The starting design is a 73-residue minibinder that lays its second helix across the strands of Ostreolysin A6, a protein from Agaricomycetes fungi.

Target sequence: MAYAQWVIIIIHNVGSQDVKIKNLKASWGKLHADGDKDAEVSASNYEGKIVKPDEKLQINACGRSDAAEGTTGTFDLVDPADGDKQVRHFYWDCPWGSKTNTWTVSGSNTKWMIEYSGQNLDSGALGTITVDTLKKGN

Starting binder: LEAMLKRMSEIMLRMLYLKLKHAPQNPISQQIIQIVEQLIQQKKDAGGADENEMSDDAGEALIQAVLERVKQQ

A model of the two together, with the target as the first chain:
Amino acid sequence: MAYAQWVIIIIHNVGSQDVKIKNLKASWGKLHADGDKDAEVSASNYEGKIVKPDEKLQINACGRSDAAEGTTGTFDLVDPADGDKQVRHFYWDCPWGSKTNTWTVSGSNTKWMIEYSGQNLDSGALGTITVDTLKKGN
Amino acid sequence: LEAMLKRMSEIMLRMLYLKLKHAPQNPISQQIIQIVEQLIQQKKDAGGADENEMSDDAGEALIQAVLERVKQQ
């Protein structure tokens, strides 16, 4: 079945401060246009994009149809009001061949609250992961 | 409960919202989420803090109490 390995990552800024995406990379598979896994898009389209309060940013990734290849990648969320200091680092892996999936979120920026859900950590597609971001007040 | 939530700051309400939204769902958590969404909108419409807002420490304690109650369902 074509493109059985996929992930959709929806970043939703629920706070009142901007967050920025940097360093998006699909090391296996490709990024693609919404609703069209045949339409590959460049990771450079995301570099430095600001997710404003109440905005969403969607990342779509899948395997390649011409190889036995799943989708693997990484990106950072950074704080543009704090010198692009890392908020969190994200890693996904949806491997080809009926293996289990991986979704990890690392980083320790205590000024930010990050919650996520929707990941399938068994076999099959990783699915749609929502990531809500909130810069805490003080 | 709703009376206590009304005294939370907007930021504390948003923190509660995120924790509830991404926790396992049940009818109680869904009800509280709806209340919290309405309160966040009311805070936005009012344009800021009021004098009756609880402290950040009290707000954080209330968040933990709500999460614990929801888990016990």

Binder residues I11, M15 and L18 cover a nonpolar patch formed by the target's V14, M113 and L134. Around them, the binder's R14 hydrogen-bonds to the backbone of target V14, K19 and K21 pair with target E115 and D132 respectively, and H22 hydrogen-bonds to target S117 and D132. All structures and binding outcomes here are computed predictions, not measurements. Each design mutates the baseline, meaning the best binder so far.

Problem: What do R14→W and K19→M in helix 2 do alongside K44→Y in helix 3?

Solution: They are predicted to be strongly deleterious. No reliable pose emerges, so the new contacts are unknown. Removing the side chains that bond to target V14 and E115 is a plausible cause.

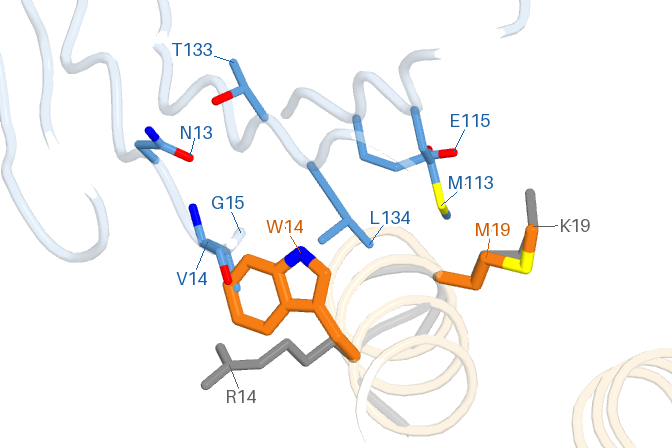
R14→W and K19→M overlaid on the earlier pose near target V14, M113 and E115, with old side chains gray, new ones orange and target residues blue. Each close-up shows one of several predicted models, with close polar atoms joined by dashes; a bond that most other predictions lack is treated as absent in the text.

Problem: How does I11→D in helix 2 fare with I32→L in helix 3?

Solution: The pair is predicted to be beneficial and enters the baseline. Binder residue 11 leaves target L134 and K136 and only grazes S16 and G137, while binder residue 32 makes no lasting contact. The gain may be indirect, since binder R14 adds a hydrogen bond to the target's G15 backbone and a salt bridge to D54.

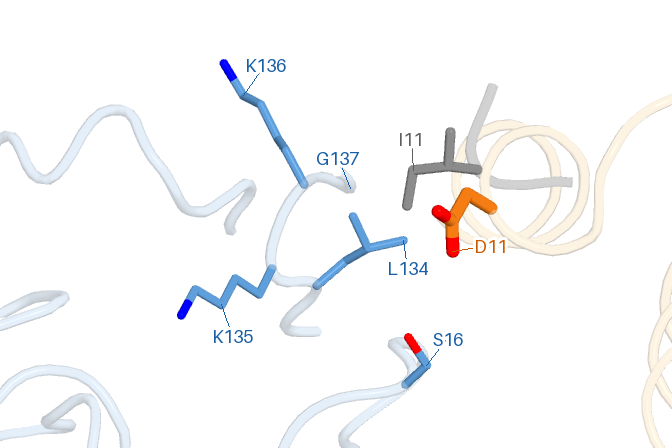
I11→D beside target S16, L134, K136 and G137.

Problem: What follows from R14→T and H22→Y, both in helix 2?

Solution: The design scores below the baseline. Threonine rests on target V14 and L134 but loses arginine's backbone bonds and salt bridge. Tyrosine keeps the hydrogen bond to target D132 and drops the one to S117. Either loss could matter.

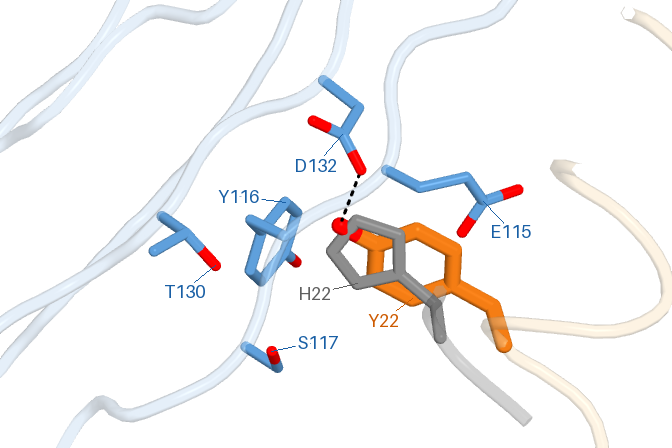
H22→Y among target E115, Y116, S117 and D132.

Problem: Does K21→R in helix 2 make a difference?

Solution: It is predicted to be beneficial and is carried forward. Like lysine, arginine hydrogen-bonds to target H12 and pairs with D132, while binder H22 gains a contact with target T130. Arginine's broader charged group may bridge its partners more comfortably, though the contacts change little.

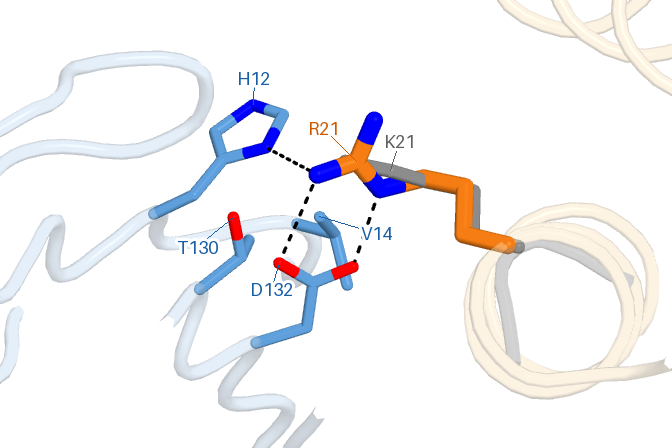
K21→R with target H12, T130 and D132.

Problem: What about R14→P, K19→E and K44→R together?

Solution: This design scores far below the baseline and has no dependable pose. In the baseline, binder R14 and K44 both pair with target D54, and binder K19 with target E115. Proline may distort the helix, and glutamate may repel E115, but neither is tested alone.

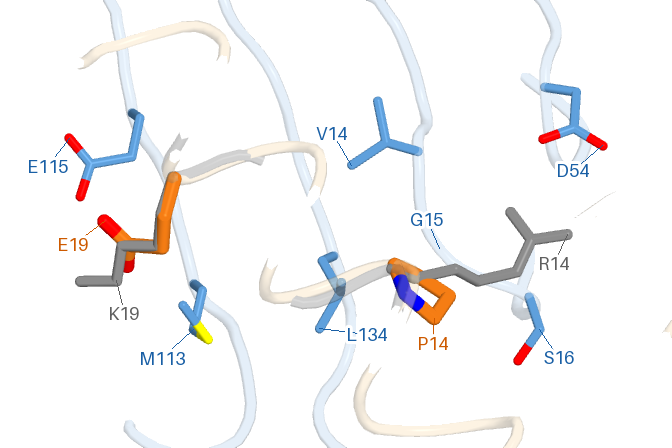
R14→P and K19→E overlaid on the earlier pose near target V14, D54 and E115.

Problem: How does L18→M, in the middle of the binding face, combine with R21→K?

Solution: The combination is predicted to be deleterious. Methionine adds contacts with target I114 and L134, but lysine packs less against D132, and binder R14 lets go of target G15. Undoing the earlier arginine gain may be explanation enough.

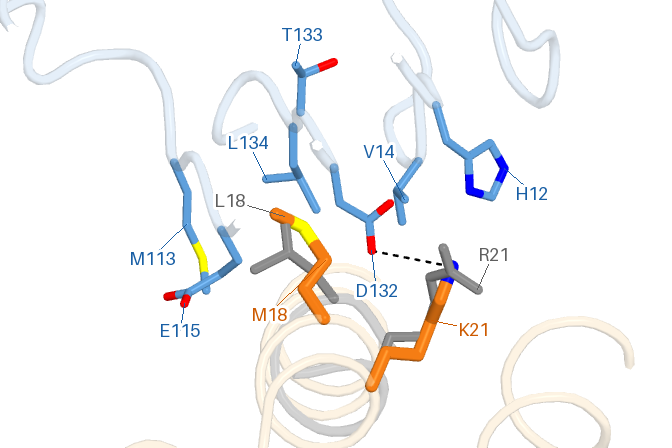
L18→M and R21→K near target H12, M113, D132 and L134.

Problem: What happens with K19→Y and H22→M?

Solution: The score falls far below the baseline, and the pose shifts. Tyrosine still touches target M113 but cannot form the E115 salt bridge, and methionine loses the hydrogen bonds to target S117 and D132. This acidic stretch appears to prefer polar partners.

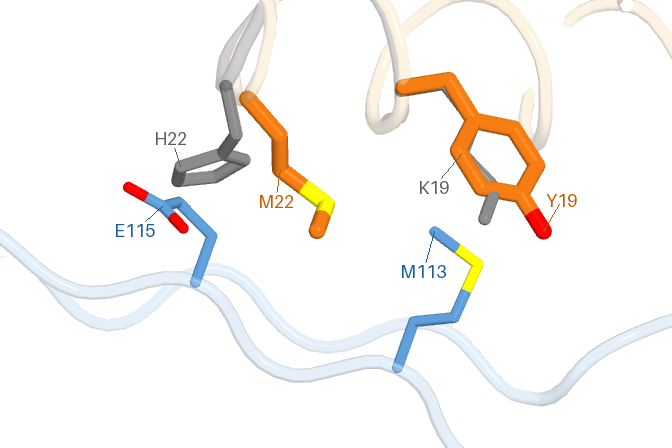
H22→M and K19→Y near target M113 and E115, with the old binder overlaid on the new pose.

Problem: Where does M15→R in helix 2 lead when paired with R21→K?

Solution: The pair is predicted to be neutral, so the baseline stands. Arginine's long stem preserves packing on target M113 and L134 and also reaches K136, while lysine keeps the existing partners. The added contact might offset the return to lysine.

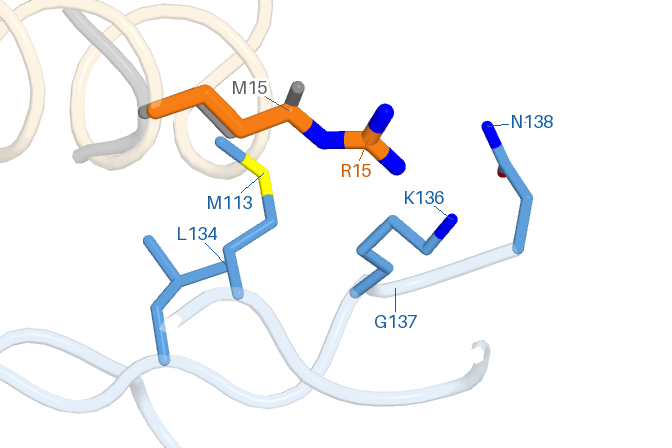
M15→R beside target M113, L134 and K136.

Problem: What is the effect of R14→H, R21→K and H22→Y?

Solution: Together they are predicted to be strongly deleterious. Histidine holds the target's V14 backbone but misses G15 and D54. The hydrogen bonds from binder position 21 to target H12 and from position 22 to target S117 also vanish, so several losses probably add up.

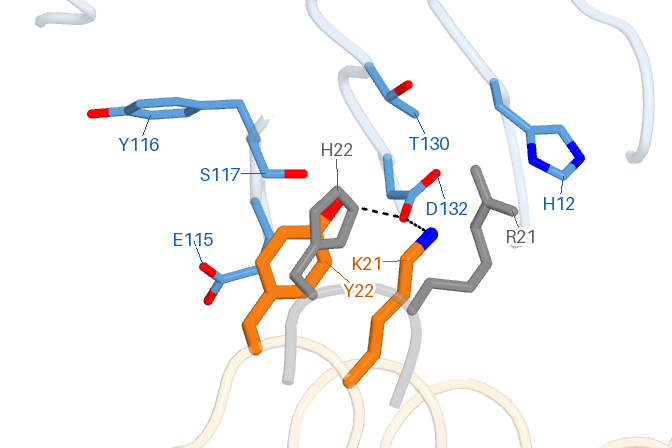
H22→Y and R21→K among target H12, E115, S117 and D132.

Problem: How do L1→M at the N-terminus, L5→I in helix 1 and L18→F perform?

Solution: The design scores above the baseline and replaces it. Phenylalanine trades target V14 and T133 for I114 and L134, and binder R14 gains target S16, although binder K19 loses its salt bridge. The flat ring may suit the strand surface. It is the only new residue in steady contact, but its contribution is not isolated.

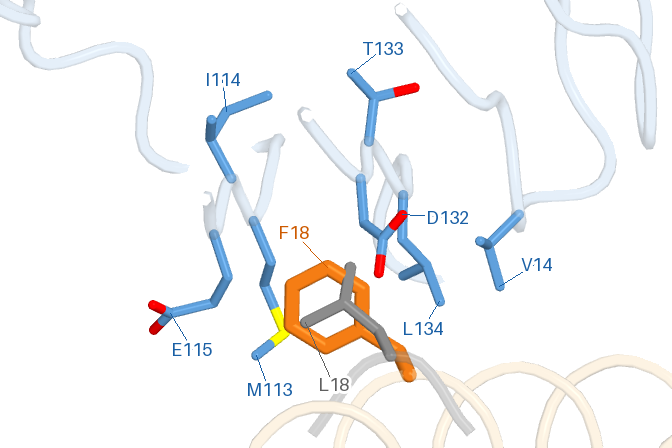
L18→F over target M113, I114, E115, D132 and L134.

Problem: What comes of R14→E with F18→H?

Solution: The prediction is strongly deleterious, with no trustworthy pose. Glutamate would put a negative charge near target D54, and histidine would bring a polar ring to M113 and L134. Both are plausible mismatches.

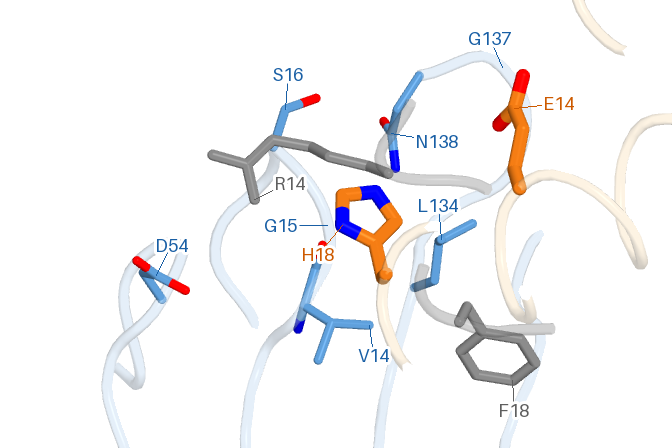
F18→H and R14→E with target V14, G15, D54 and L134.

Problem: How do Y17→L and F18→I in helix 2 fare with L39→F in helix 3?

Solution: They score below the baseline. Leucine only brushes target V14, where tyrosine had rested, and isoleucine picks up V14 but loses I114. Binder R14 slips off target G15 and S16, while binder residue 39 has no steady target contact.

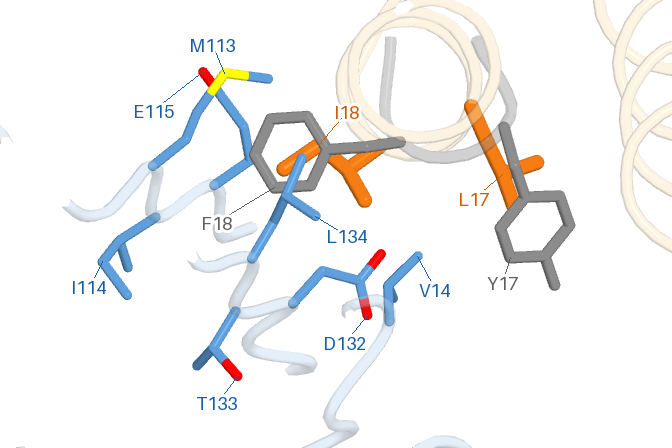
F18→I and Y17→L near target V14, M113 and I114.

Problem: And Y17→L and F18→I by themselves?

Solution: These too are predicted to be deleterious, so the drop does not require L39→F. The same losses at target V14, I114, G15 and S16 recur, suggesting that at least one aromatic ring helps seat the helix.

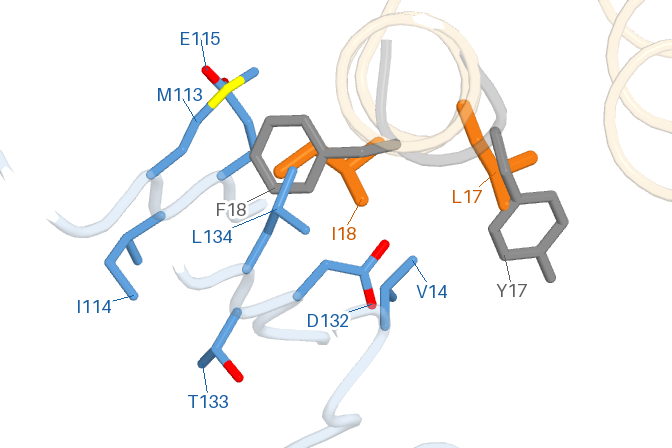
F18→I and Y17→L against target V14, I114 and L134.

Problem: What does R14→N do alone?

Solution: It scores far below the baseline, and the binder adopts a different pose. Short, uncharged asparagine just skims target V14, losing the backbone bonds and the D54 salt bridge. This is the clearest evidence that arginine anchors the modelled interface.

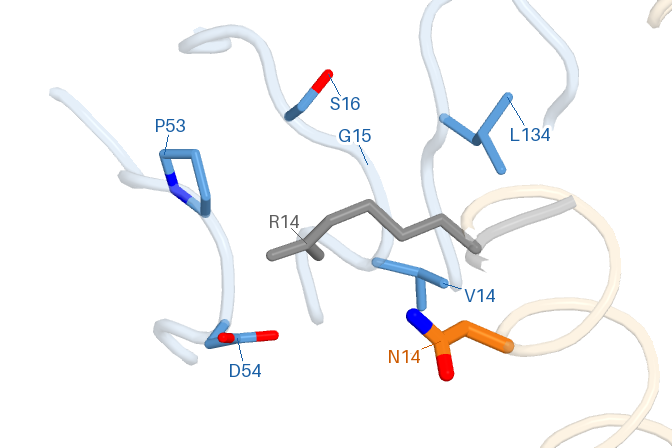
R14→N beside target V14, G15, S16 and D54.

Problem: How does the binder respond to M15→A and R21→Y?

Solution: The pair is predicted to be strongly deleterious. Alanine scarcely reaches target M113 and L134, and tyrosine gives up the D132 salt bridge. Binder Y17 also leaves target V14. Lost packing and lost charge pairing may both contribute.

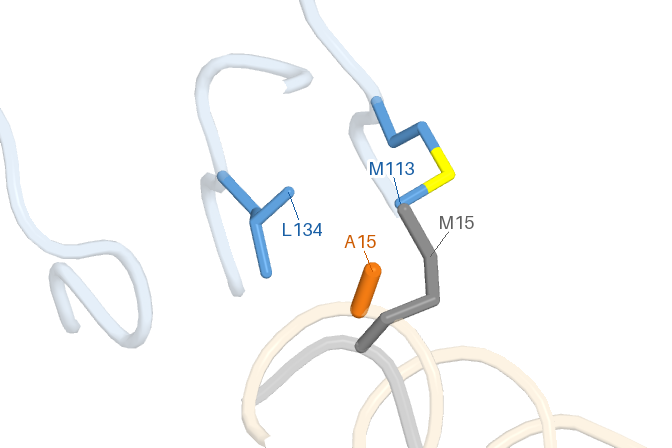
M15→A facing target M113 and L134.

Problem: What if the loop mutation A49→Q accompanies Y17→L and F18→I?

Solution: The design scores below the baseline. Binder residue 49 makes no lasting contact before or after, and packing on target V14 and I114 again weakens, which points to the missing rings.

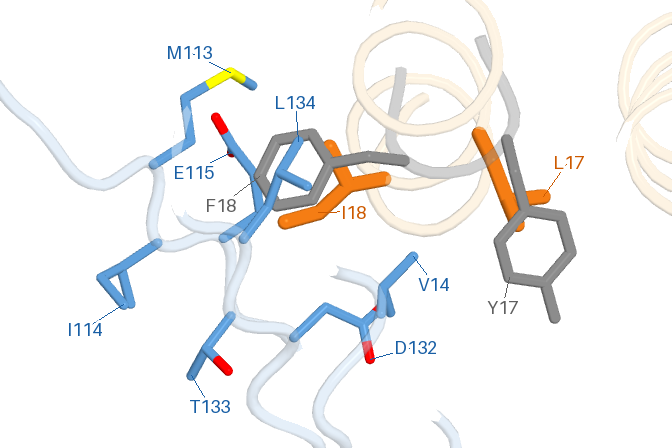
F18→I and Y17→L with target V14, I114 and D132.

Problem: How does H22→L fare on its own?

Solution: It is predicted to be deleterious. Leucine still lies against target E115 but cannot hydrogen-bond to D132, so histidine probably contributes more than bulk.

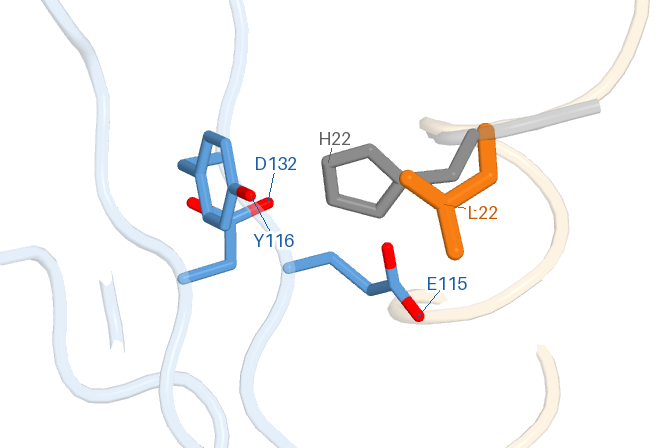
H22→L near target E115, Y116 and D132.

The best design overall carries L1→M, L5→I, I11→D, L18→F, K21→R and I32→L. It scores far above the start, and its interface is predicted with confidence.

Final binder: MEAMIKRMSEDMLRMLYFKLRHAPQNPISQQLIQIVEQLIQQKKDAGGADENEMSDDAGEALIQAVLERVKQQ

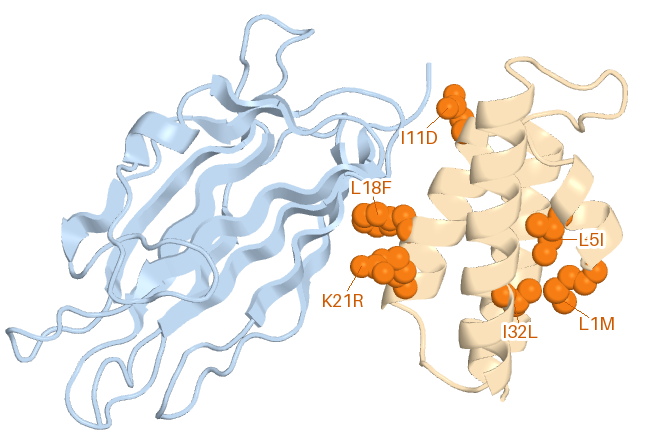
The final complex, with the target pale blue, the binder pale orange and side chains that differ from the start as orange spheres.

Against this target, the predictions favor a helix with a nonpolar center and polar anchors on either side. At one end, binder position 14 calls for arginine, which reaches the target's V14 and G15 backbone and shares D54 with binder K44. At the other, arginine at 21 and histidine at 22 engage target D132.

Between those anchors, the models prefer a long side chain at binder position 15, over target M113 and L134, and aromatic rings at 17 and 18, though neither ring is tested alone. Aspartate at binder position 11 hydrogen-bonds to target S16 in the final model, but its benefit is also not isolated. The changes to avoid are replacing R14, stripping the polar partners from target D132, and shrinking the side chains in the center.